Substitutions in a nanobody designed against a Camellia sinensis pentacotripeptide-repeat protein

The target is the pentacotripeptide-repeat region of PRORP domain-containing protein from Camellia sinensis, possibly a single domain of it: MEEIGGCEPGLVEHSTIIDRLCKDKLVTEAFKLFSEMIGKANEAQAVVQLIIQRGVVPDVVTYNAVMDGYCLCGQVDEARKMFDVMVSRGCAPNVFAYNILINGYCKINNIDEPMNLFKEMSRKGLFPDTITYTALIGGLCQTRRPQDALLLLDEMRTYGQIPSLFTYSTLLDGLCNNQYLDEALALFEKLKQLN

The starting binder is a 112-residue nanobody (VHH): EVQLVESGGGLVQAGGSLRLSCVASGIDVSEDVLAWYRQPPGNERDWVATIGQIQIVYADSVKGRFTVSRDNAKNTLYLQMNSLEPEDTATYYCWDRDDFIWGQGTLVTVSS

Structure prediction before any mutation:
Amino acid sequence: MEEIGGCEPGLVEHSTIIDRLCKDKLVTEAFKLFSEMIGKANEAQAVVQLIIQRGVVPDVVTYNAVMDGYCLCGQVDEARKMFDVMVSRGCAPNVFAYNILINGYCKINNIDEPMNLFKEMSRKGLFPDTITYTALIGGLCQTRRPQDALLLLDEMRTYGQIPSLFTYSTLLDGLCNNQYLDEALALFEKLKQLN
Amino acid sequence: EVQLVESGGGLVQAGGSLRLSCVASGIDVSEDVLAWYRQPPGNERDWVATIGQIQIVYADSVKGRFTVSRDNAKNTLYLQMNSLEPEDTATYYCWDRDDFIWGQGTLVTVSS
Repeated sequence: MEEIGGCEPGLVEHSTIIDRLCKDKLVTEAFKLFSEMIGKANEAQAVVQLIIQRGVVPDVVTYNAVMDGYCLCGQVDEARKMFDVMVSRGCAPNVFAYNILINGYCKINNIDEPMNLFKEMSRKGLFPDTITYTALIGGLCQTRRPQDALLLLDEMRTYGQIPSLFTYSTLLDGLCNNQYLDEALALFEKLKQLN
Repeated sequence: EVQLVESGGGLVQAGGSLRLSCVASGIDVSEDVLAWYRQPPGNERDWVATIGQIQIVYADSVKGRFTVSRDNAKNTLYLQMNSLEPEDTATYYCWDRDDFIWGQGTLVTVSS
């Protein structure tokens, strides 16, 4: 359904409006319009190519915004394709790019692909952050592997990442929901001592 | 099939040294994130050290006394333990983070 100009906007009209909104620093509105275009991989790729044609050199922030839009619409595999486009264009993914995919796959109960991406981060010398670990911990719990999630909590601390309250509550929920009540109690008591 | 086999444990006097080995099959030791854990008798398994592509990180309790290394040609992870104390008594396990696989463990006993 059209929301701009009272007509059914095409790909060119959407790209023009997105470019104008970005220049006017209306990023939320630009992202919302782009999200309306998401649903077909060819259209998303064409939007990136149109941005390039207008002399805007796509950077990691641009690709991440596209990928996040795909994930918000539940189209995680399309976000993965955009990730691959970013790499093929010589734009190196950052931690945030990996976090978008990892979180997206975990939300659809796919833990295998997030673990592959996590391994790839380590091999490319990227440091996982609190967002990375919290997403993986949640995904492991959702796939009935909360004891493995405890091991990632350990790794998180070894790399100096400070677990957030959300990290701990995600893990506590996962332990309880998977009948690891003794481990949940032990973690809860440890949290009380840390204040 | 990924398999990790620890060896090198035994009885040692306080102040002594031991080197543990973890021979891997089914993975490439040079590519994976690997760790050493230990389980003191009657206690929970504790993290000891992690070796990744970029850095090696040690638990505070073993810093300066323990050293992790790899021998990629032998596909083996090592833990060199120096200045051992009775508190270091535990079963030591290697762990492959990438596949979540444990070895069987090797017992280290440090007598006073």

The site is mostly helical. On the target, Met115, Phe118, Leu151 and Leu152 offer nonpolar surface near the acidic Asp148 and Glu155, and these face the binder's CDR3. CDR1 lies near the target's basic Arg123, while CDR2 reaches Ser122, Thr158, Tyr159 and a loop bearing Gly125 and Phe127. Numbering is sequential along each chain and follows no antibody scheme. All structures and effects on binding are computed estimates, plausible but unmeasured.

1. The first candidate combines Q53W and V57L in CDR2, and the predicted effect is negative. In the starting design, Gln53 lies against the target's Ser122 and Arg123, and Val57 against Thr158 and Tyr159. The variant cannot be placed reliably on the target. Both new side chains are larger, so crowding is plausible, but either could be responsible.

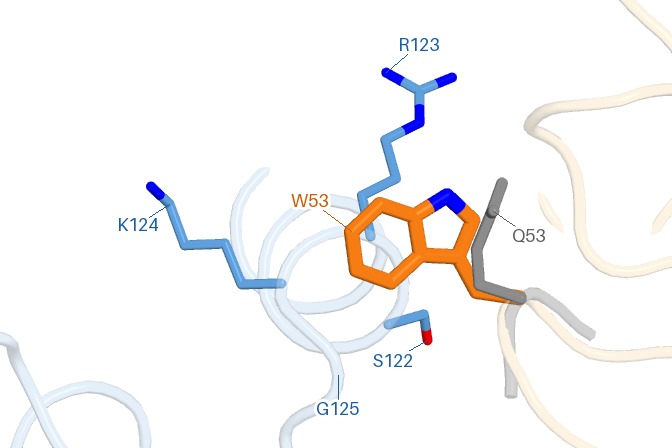
Q53W overlaid on the earlier pose near target Ser122 and Arg123, with the old side chain gray, the new one orange and target residues blue. Each close-up shows one of several predicted models, with close polar atoms joined by dashes; the text counts only contacts that most of the models share.

2. W95D, in CDR3, is predicted to impair binding greatly. Trp95 rests on the target's Leu151, whereas the aspartate variant has no dependable binding geometry. A short, charged side chain is probably a poor replacement for a broad ring covering a leucine.

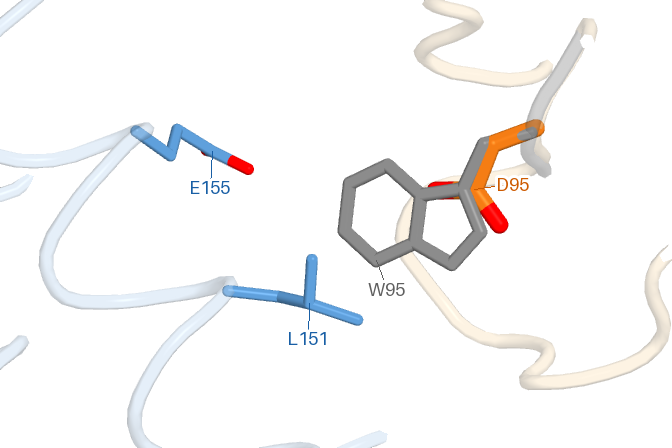
W95D overlaid on the earlier pose, with target Leu151 and Glu155.

3. T50N, in CDR2, is predicted to improve binding. Thr50 only grazes the target's Thr158 and Tyr159, while Asn50 forms a hydrogen bond to Thr158. The amide extends farther from the backbone than the threonine hydroxyl, which probably brings it within bonding distance. This candidate becomes the best design so far.

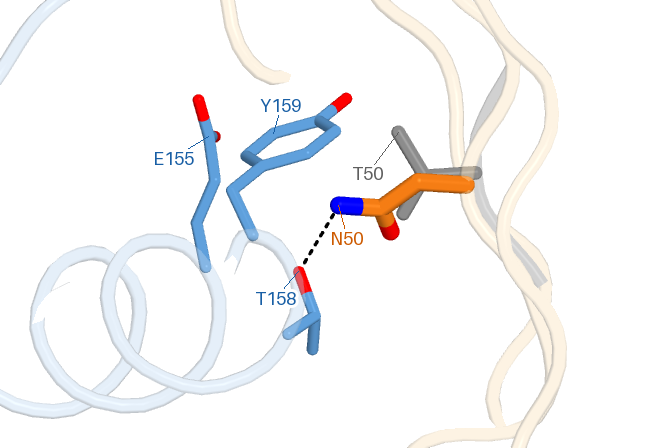
T50N beside target Glu155, Thr158 and Tyr159.

4. With R97H and D98E in CDR3, the candidate is far inferior by the score. Arg97 had lain against the target's Phe118 and Leu152, with a hydrogen bond to Ser122 and a salt bridge to Glu155, and Asp98 had contacted Lys119. No reliable complex emerges for the variant. The shorter, mostly neutral histidine is a likely cause, although this pair does not isolate it.

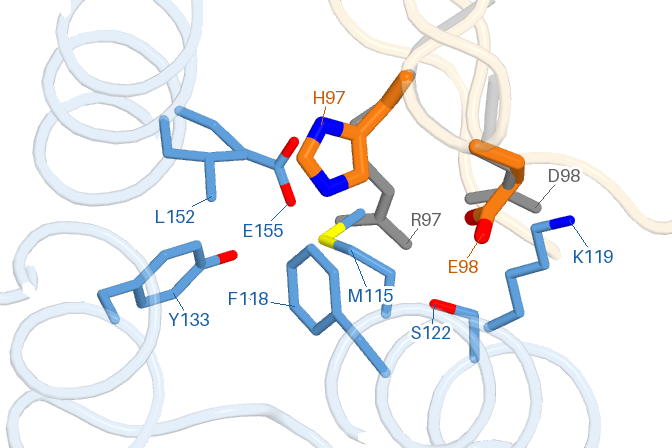
R97H and D98E overlaid on the earlier pose, with target Phe118, Lys119, Leu152 and Glu155.

5. For W95S in CDR3, the predicted effect is strongly negative. The ring that covered the target's Leu151 is gone, and the binder's placement becomes uncertain. Because neutral serine fares badly just as aspartate does, loss of the large nonpolar side chain explains both results better than charge. The tryptophan may also support the shape of CDR3.

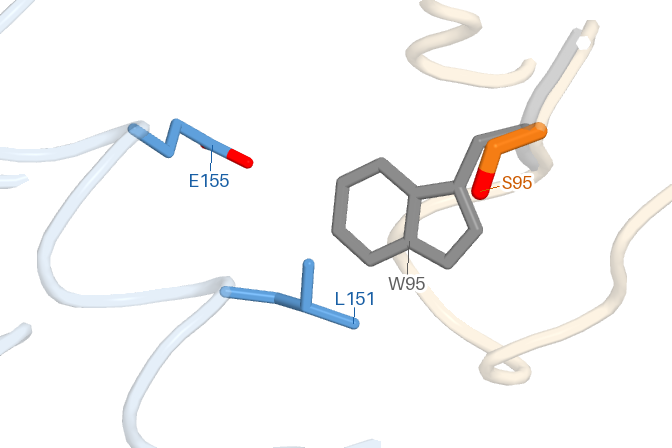
W95S overlaid on the earlier pose, near target Leu151 and Glu155.

6. V33N, in CDR1, is superior by the score. Val33 makes only marginal contact with the target's Ser122, Glu155 and Tyr159, and Asn33 is similarly peripheral to Lys119 and Ser122. Elsewhere, the binder's Asp32 gains a salt bridge to Lys119, and its Asn50 settles against Tyr159. Lost are the salt bridge from binder Glu31 to Arg123, the contact of Tyr37 with Leu151 and the hydrogen bond from Arg97 to Ser122. The benefit may come from this rearrangement, since the asparagine's own contacts do not explain it. V33N is carried forward with T50N.

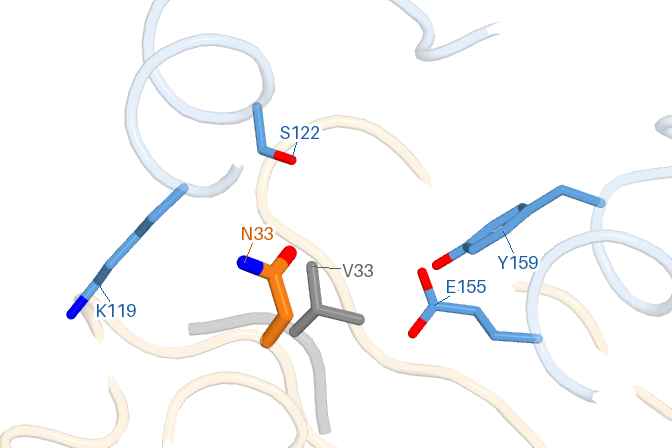
V33N with target Lys119, Ser122, Glu155 and Tyr159.

7. Q53F, in CDR2, leaves predicted binding about the same. Phenylalanine lies against the target's Ser122 and Arg123, as glutamine does, which suggests that this polar patch accepts a phenyl ring without rewarding it. Gln53 is retained.

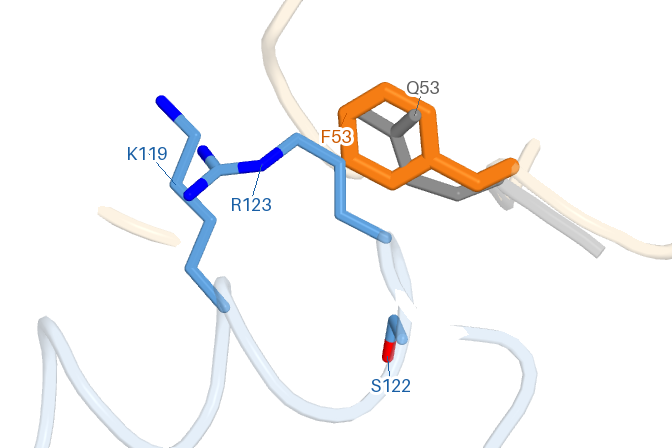
Q53F beside target Lys119, Ser122 and Arg123.

8. The predicted effect of I54V, in CDR2, is roughly neutral. Ile54 sits on the target loop at Gly125, Leu126 and Phe127, while the shorter valine merely brushes Ser122 and Gly125. The reduced contact has no evident cost, so this packing may contribute little. The best design so far keeps Ile54.

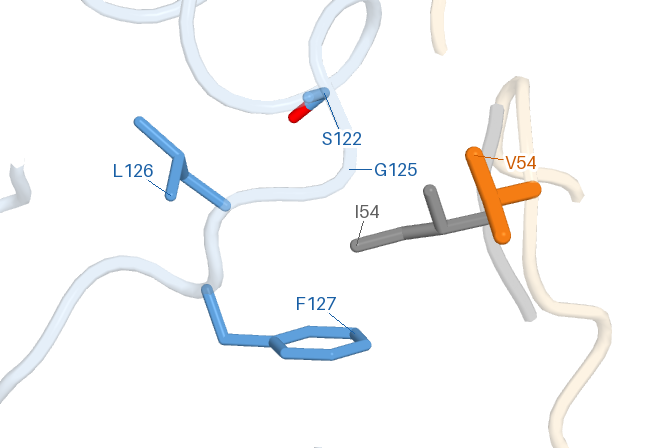
I54V with target Ser122, Gly125, Leu126 and Phe127.

9. Together, D32E in CDR1 and F100I in CDR3 are predicted to impair binding severely. Glu32 preserves the salt bridge to the target's Lys119. Phe100 spans the target's Met115, Asp148, Leu151 and Leu152, but Ile100 reaches only Met115 and Asp148, and the binder's Gln55 also loses contact with Phe127. Uncovering the leucines is the likeliest explanation, though a contribution from D32E cannot be excluded.

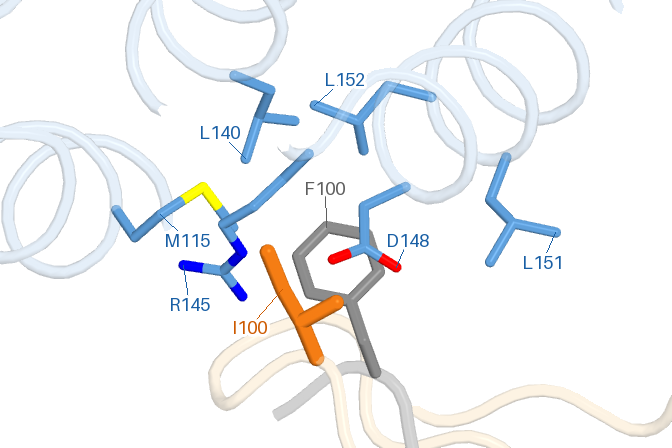
F100I among target Met115, Asp148, Leu151 and Leu152.

10. R97L, in CDR3, is far inferior by the score. Arginine lays its long side chain along the target's Phe118 and Leu152 and pairs its charge with Glu155. With leucine, the complex cannot be modelled with confidence. Nonpolar character alone appears insufficient, as leucine lacks both the reach and the charge.

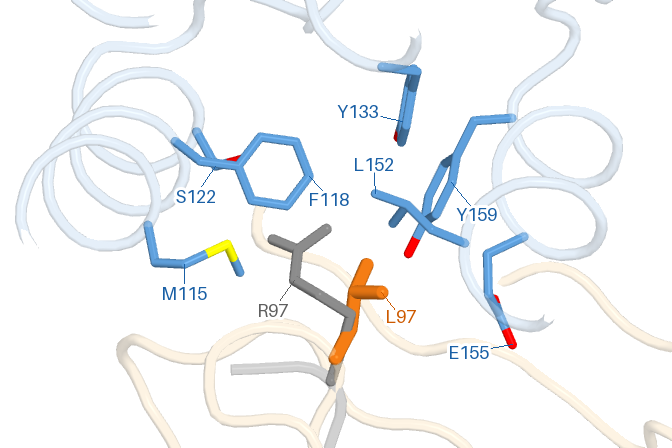
R97L with target Phe118, Leu152 and Glu155.

11. For E31L in CDR1, the predicted effect is negative. Glu31 only skims the target's Lys119, whereas Leu31 rests against Arg123, so the contacts alone do not explain the decline. An acidic side chain may suit these basic surroundings better even without a direct salt bridge.

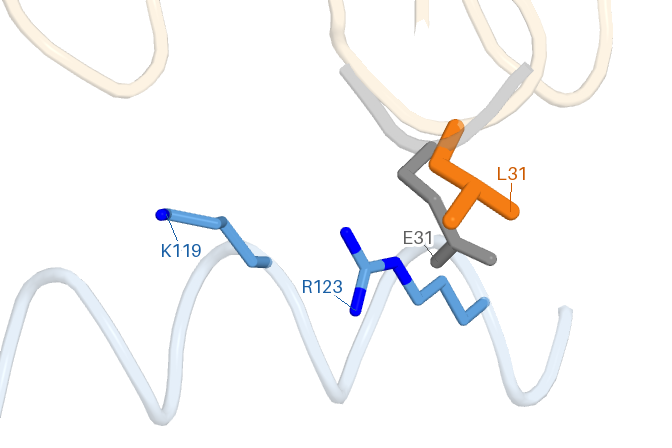
E31L near target Lys119 and Arg123.

12. Combining G52L in CDR2 with F100Y in CDR3 is predicted to impair binding greatly. Gly52 had been just within reach of the target's Tyr159, and Phe100 had covered the patch around Met115 and Leu152. The variant has no well-defined position. Leucine may not fit where glycine sat, or the tyrosine hydroxyl may be costly to bury, and the two effects cannot be separated.

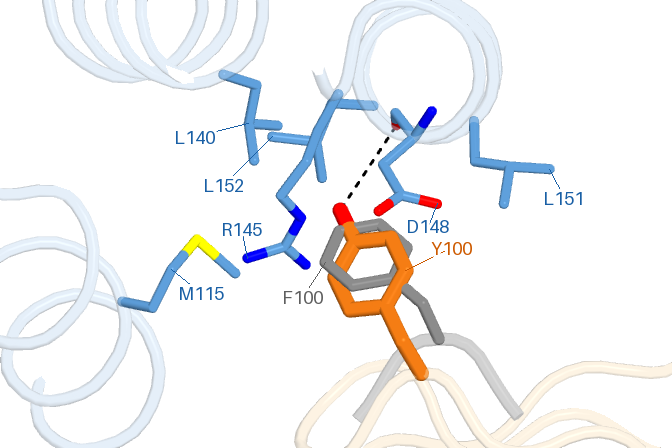
F100Y among target Met115, Leu140, Asp148, Leu151 and Leu152.

13. F100Q alone has a strongly negative predicted effect. Once the phenyl ring on the target's Met115, Asp148, Leu151 and Leu152 is replaced, no trustworthy pose remains. This candidate isolates position 100, and suggests that a flexible, polar amide cannot replace a flat hydrophobic ring on this largely nonpolar patch.

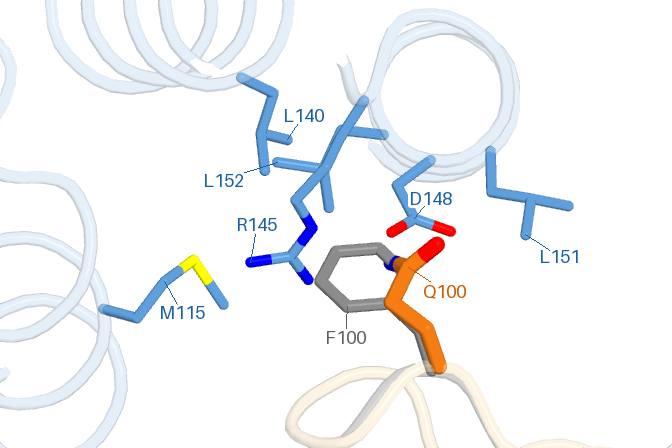
F100Q overlaid on the earlier pose, with target Met115, Asp148, Leu151 and Leu152.

14. The candidate bearing R97N in CDR3 is far inferior by the score. Its arrangement on the target is unresolved. Asparagine is polar but uncharged, and probably too short to reproduce either arginine's pairing with the target's Glu155 or its packing along Phe118 and Leu152.

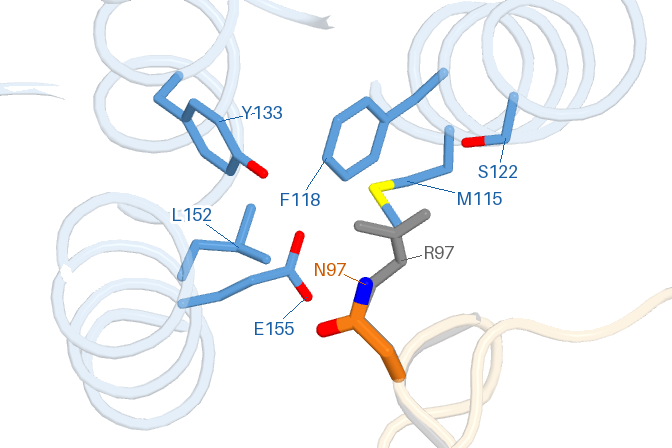
R97N overlaid on the earlier pose, with target Phe118, Leu152 and Glu155.

15. N50T restores the starting residue in CDR2 and is predicted to impair binding sharply. Asn50 had hydrogen-bonded to the target's Thr158 and leaned on Tyr159, while threonine scarcely reaches either. The reversal agrees with candidate 3 and supports the value of the amide with Asn33 also present.

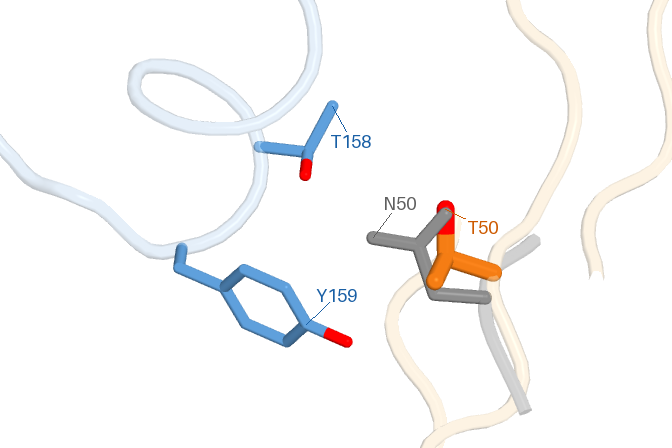
N50T beside target Thr158 and Tyr159.

16. With R97Q in CDR3, the predicted effect is strongly negative. The binder again lacks a reliable placement. Glutamine is longer than asparagine and can donate hydrogen bonds, yet it cannot form arginine's salt bridge to the target's Glu155. Positive charge at the end of a long side chain seems to be what this position needs.

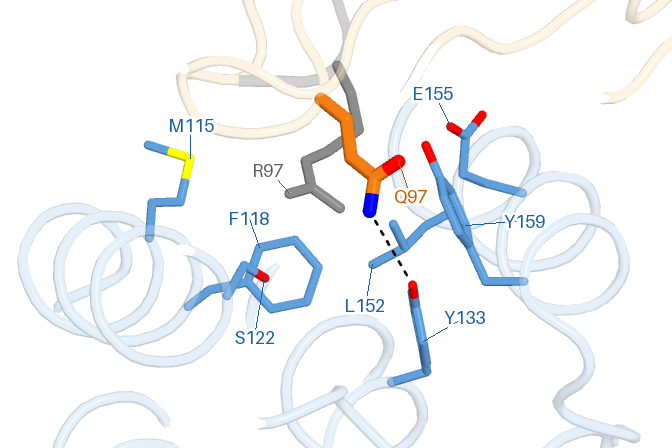
R97Q with target Phe118, Ser122, Leu152 and Glu155.

17. Q55K in CDR2, paired with R97H in CDR3, is far inferior by the score. Gln55 had contacted the target's Phe127 and Tyr159, and Arg97 had paired with Glu155, but the new complex is too uncertain to assign contacts. The other substitutions at position 97 suggest that losing arginine would suffice, so little can be concluded about Lys55.

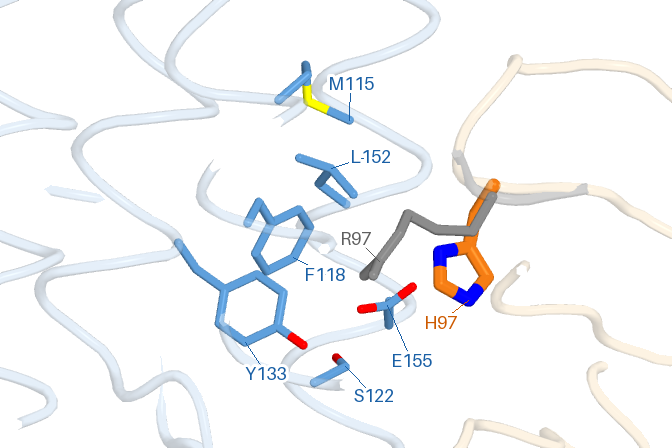
R97H overlaid on the earlier pose, near target Phe118, Leu152 and Glu155.

18. D32N in CDR1 and I54L in CDR2 are together predicted to improve binding. Asn32 replaces the salt bridge to the target's Lys119 with a hydrogen bond. Leu54 keeps contact with the target's Gly125 and Phe127 and exchanges Leu126 for Ser122, while the binder's Gln55 loses Phe127. A neutral amide may be easier to remove from water, or leucine may fit the loop better, but neither substitution is tested alone. Both are carried forward.

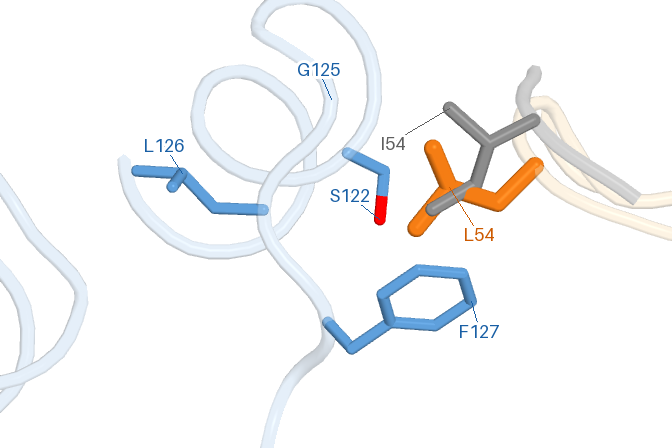
I54L with target Ser122, Gly125, Leu126 and Phe127.

The best design overall is candidate 18, which carries D32N, V33N, T50N and I54L. It is far superior to the starting design by the score, and its interface is modelled with confidence.

Final sequence: EVQLVESGGGLVQAGGSLRLSCVASGIDVSENNLAWYRQPPGNERDWVANIGQLQIVYADSVKGRFTVSRDNAKNTLYLQMNSLEPEDTATYYCWDRDDFIWGQGTLVTVSS

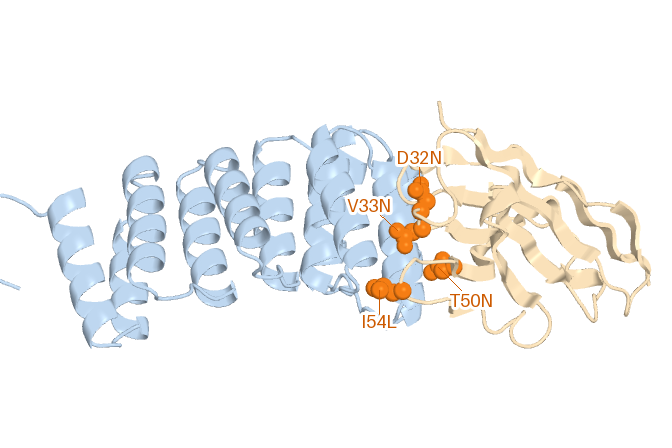
The final complex, with the target pale blue, the binder pale orange and the side chains changed by D32N, V33N, T50N and I54L as orange spheres.

The predictions favor a binder anchored through CDR3. Trp95 supplies a large ring over the target's Leu151, and Phe100 a hydrophobic ring against Met115, Leu140, Asp148, Leu151 and Leu152. Arg97 provides a long, positively charged side chain that lies along the target's Phe118 and Leu152 and pairs with Glu155. In CDR2, the clearest preference is for Asn50, whose amide bonds to the target's Thr158 beside Tyr159. Framework residues Tyr37, Trp47 and Trp102 meet the target's Asp154, Thr158 and Leu151, respectively, but their importance is untested.

Around this core, the predictions favor asparagine at binder position 33 and the combination of Asn32 with Leu54, and they tolerate phenylalanine at 53 or valine at 54. They argue against small polar residues at 95, shorter or neutral residues at 97, glutamine at 100, threonine at 50 and leucine at 31. Isoleucine or tyrosine at 100, leucine at 52 or 57, and tryptophan at 53 also warrant caution, although each appears only alongside a second substitution.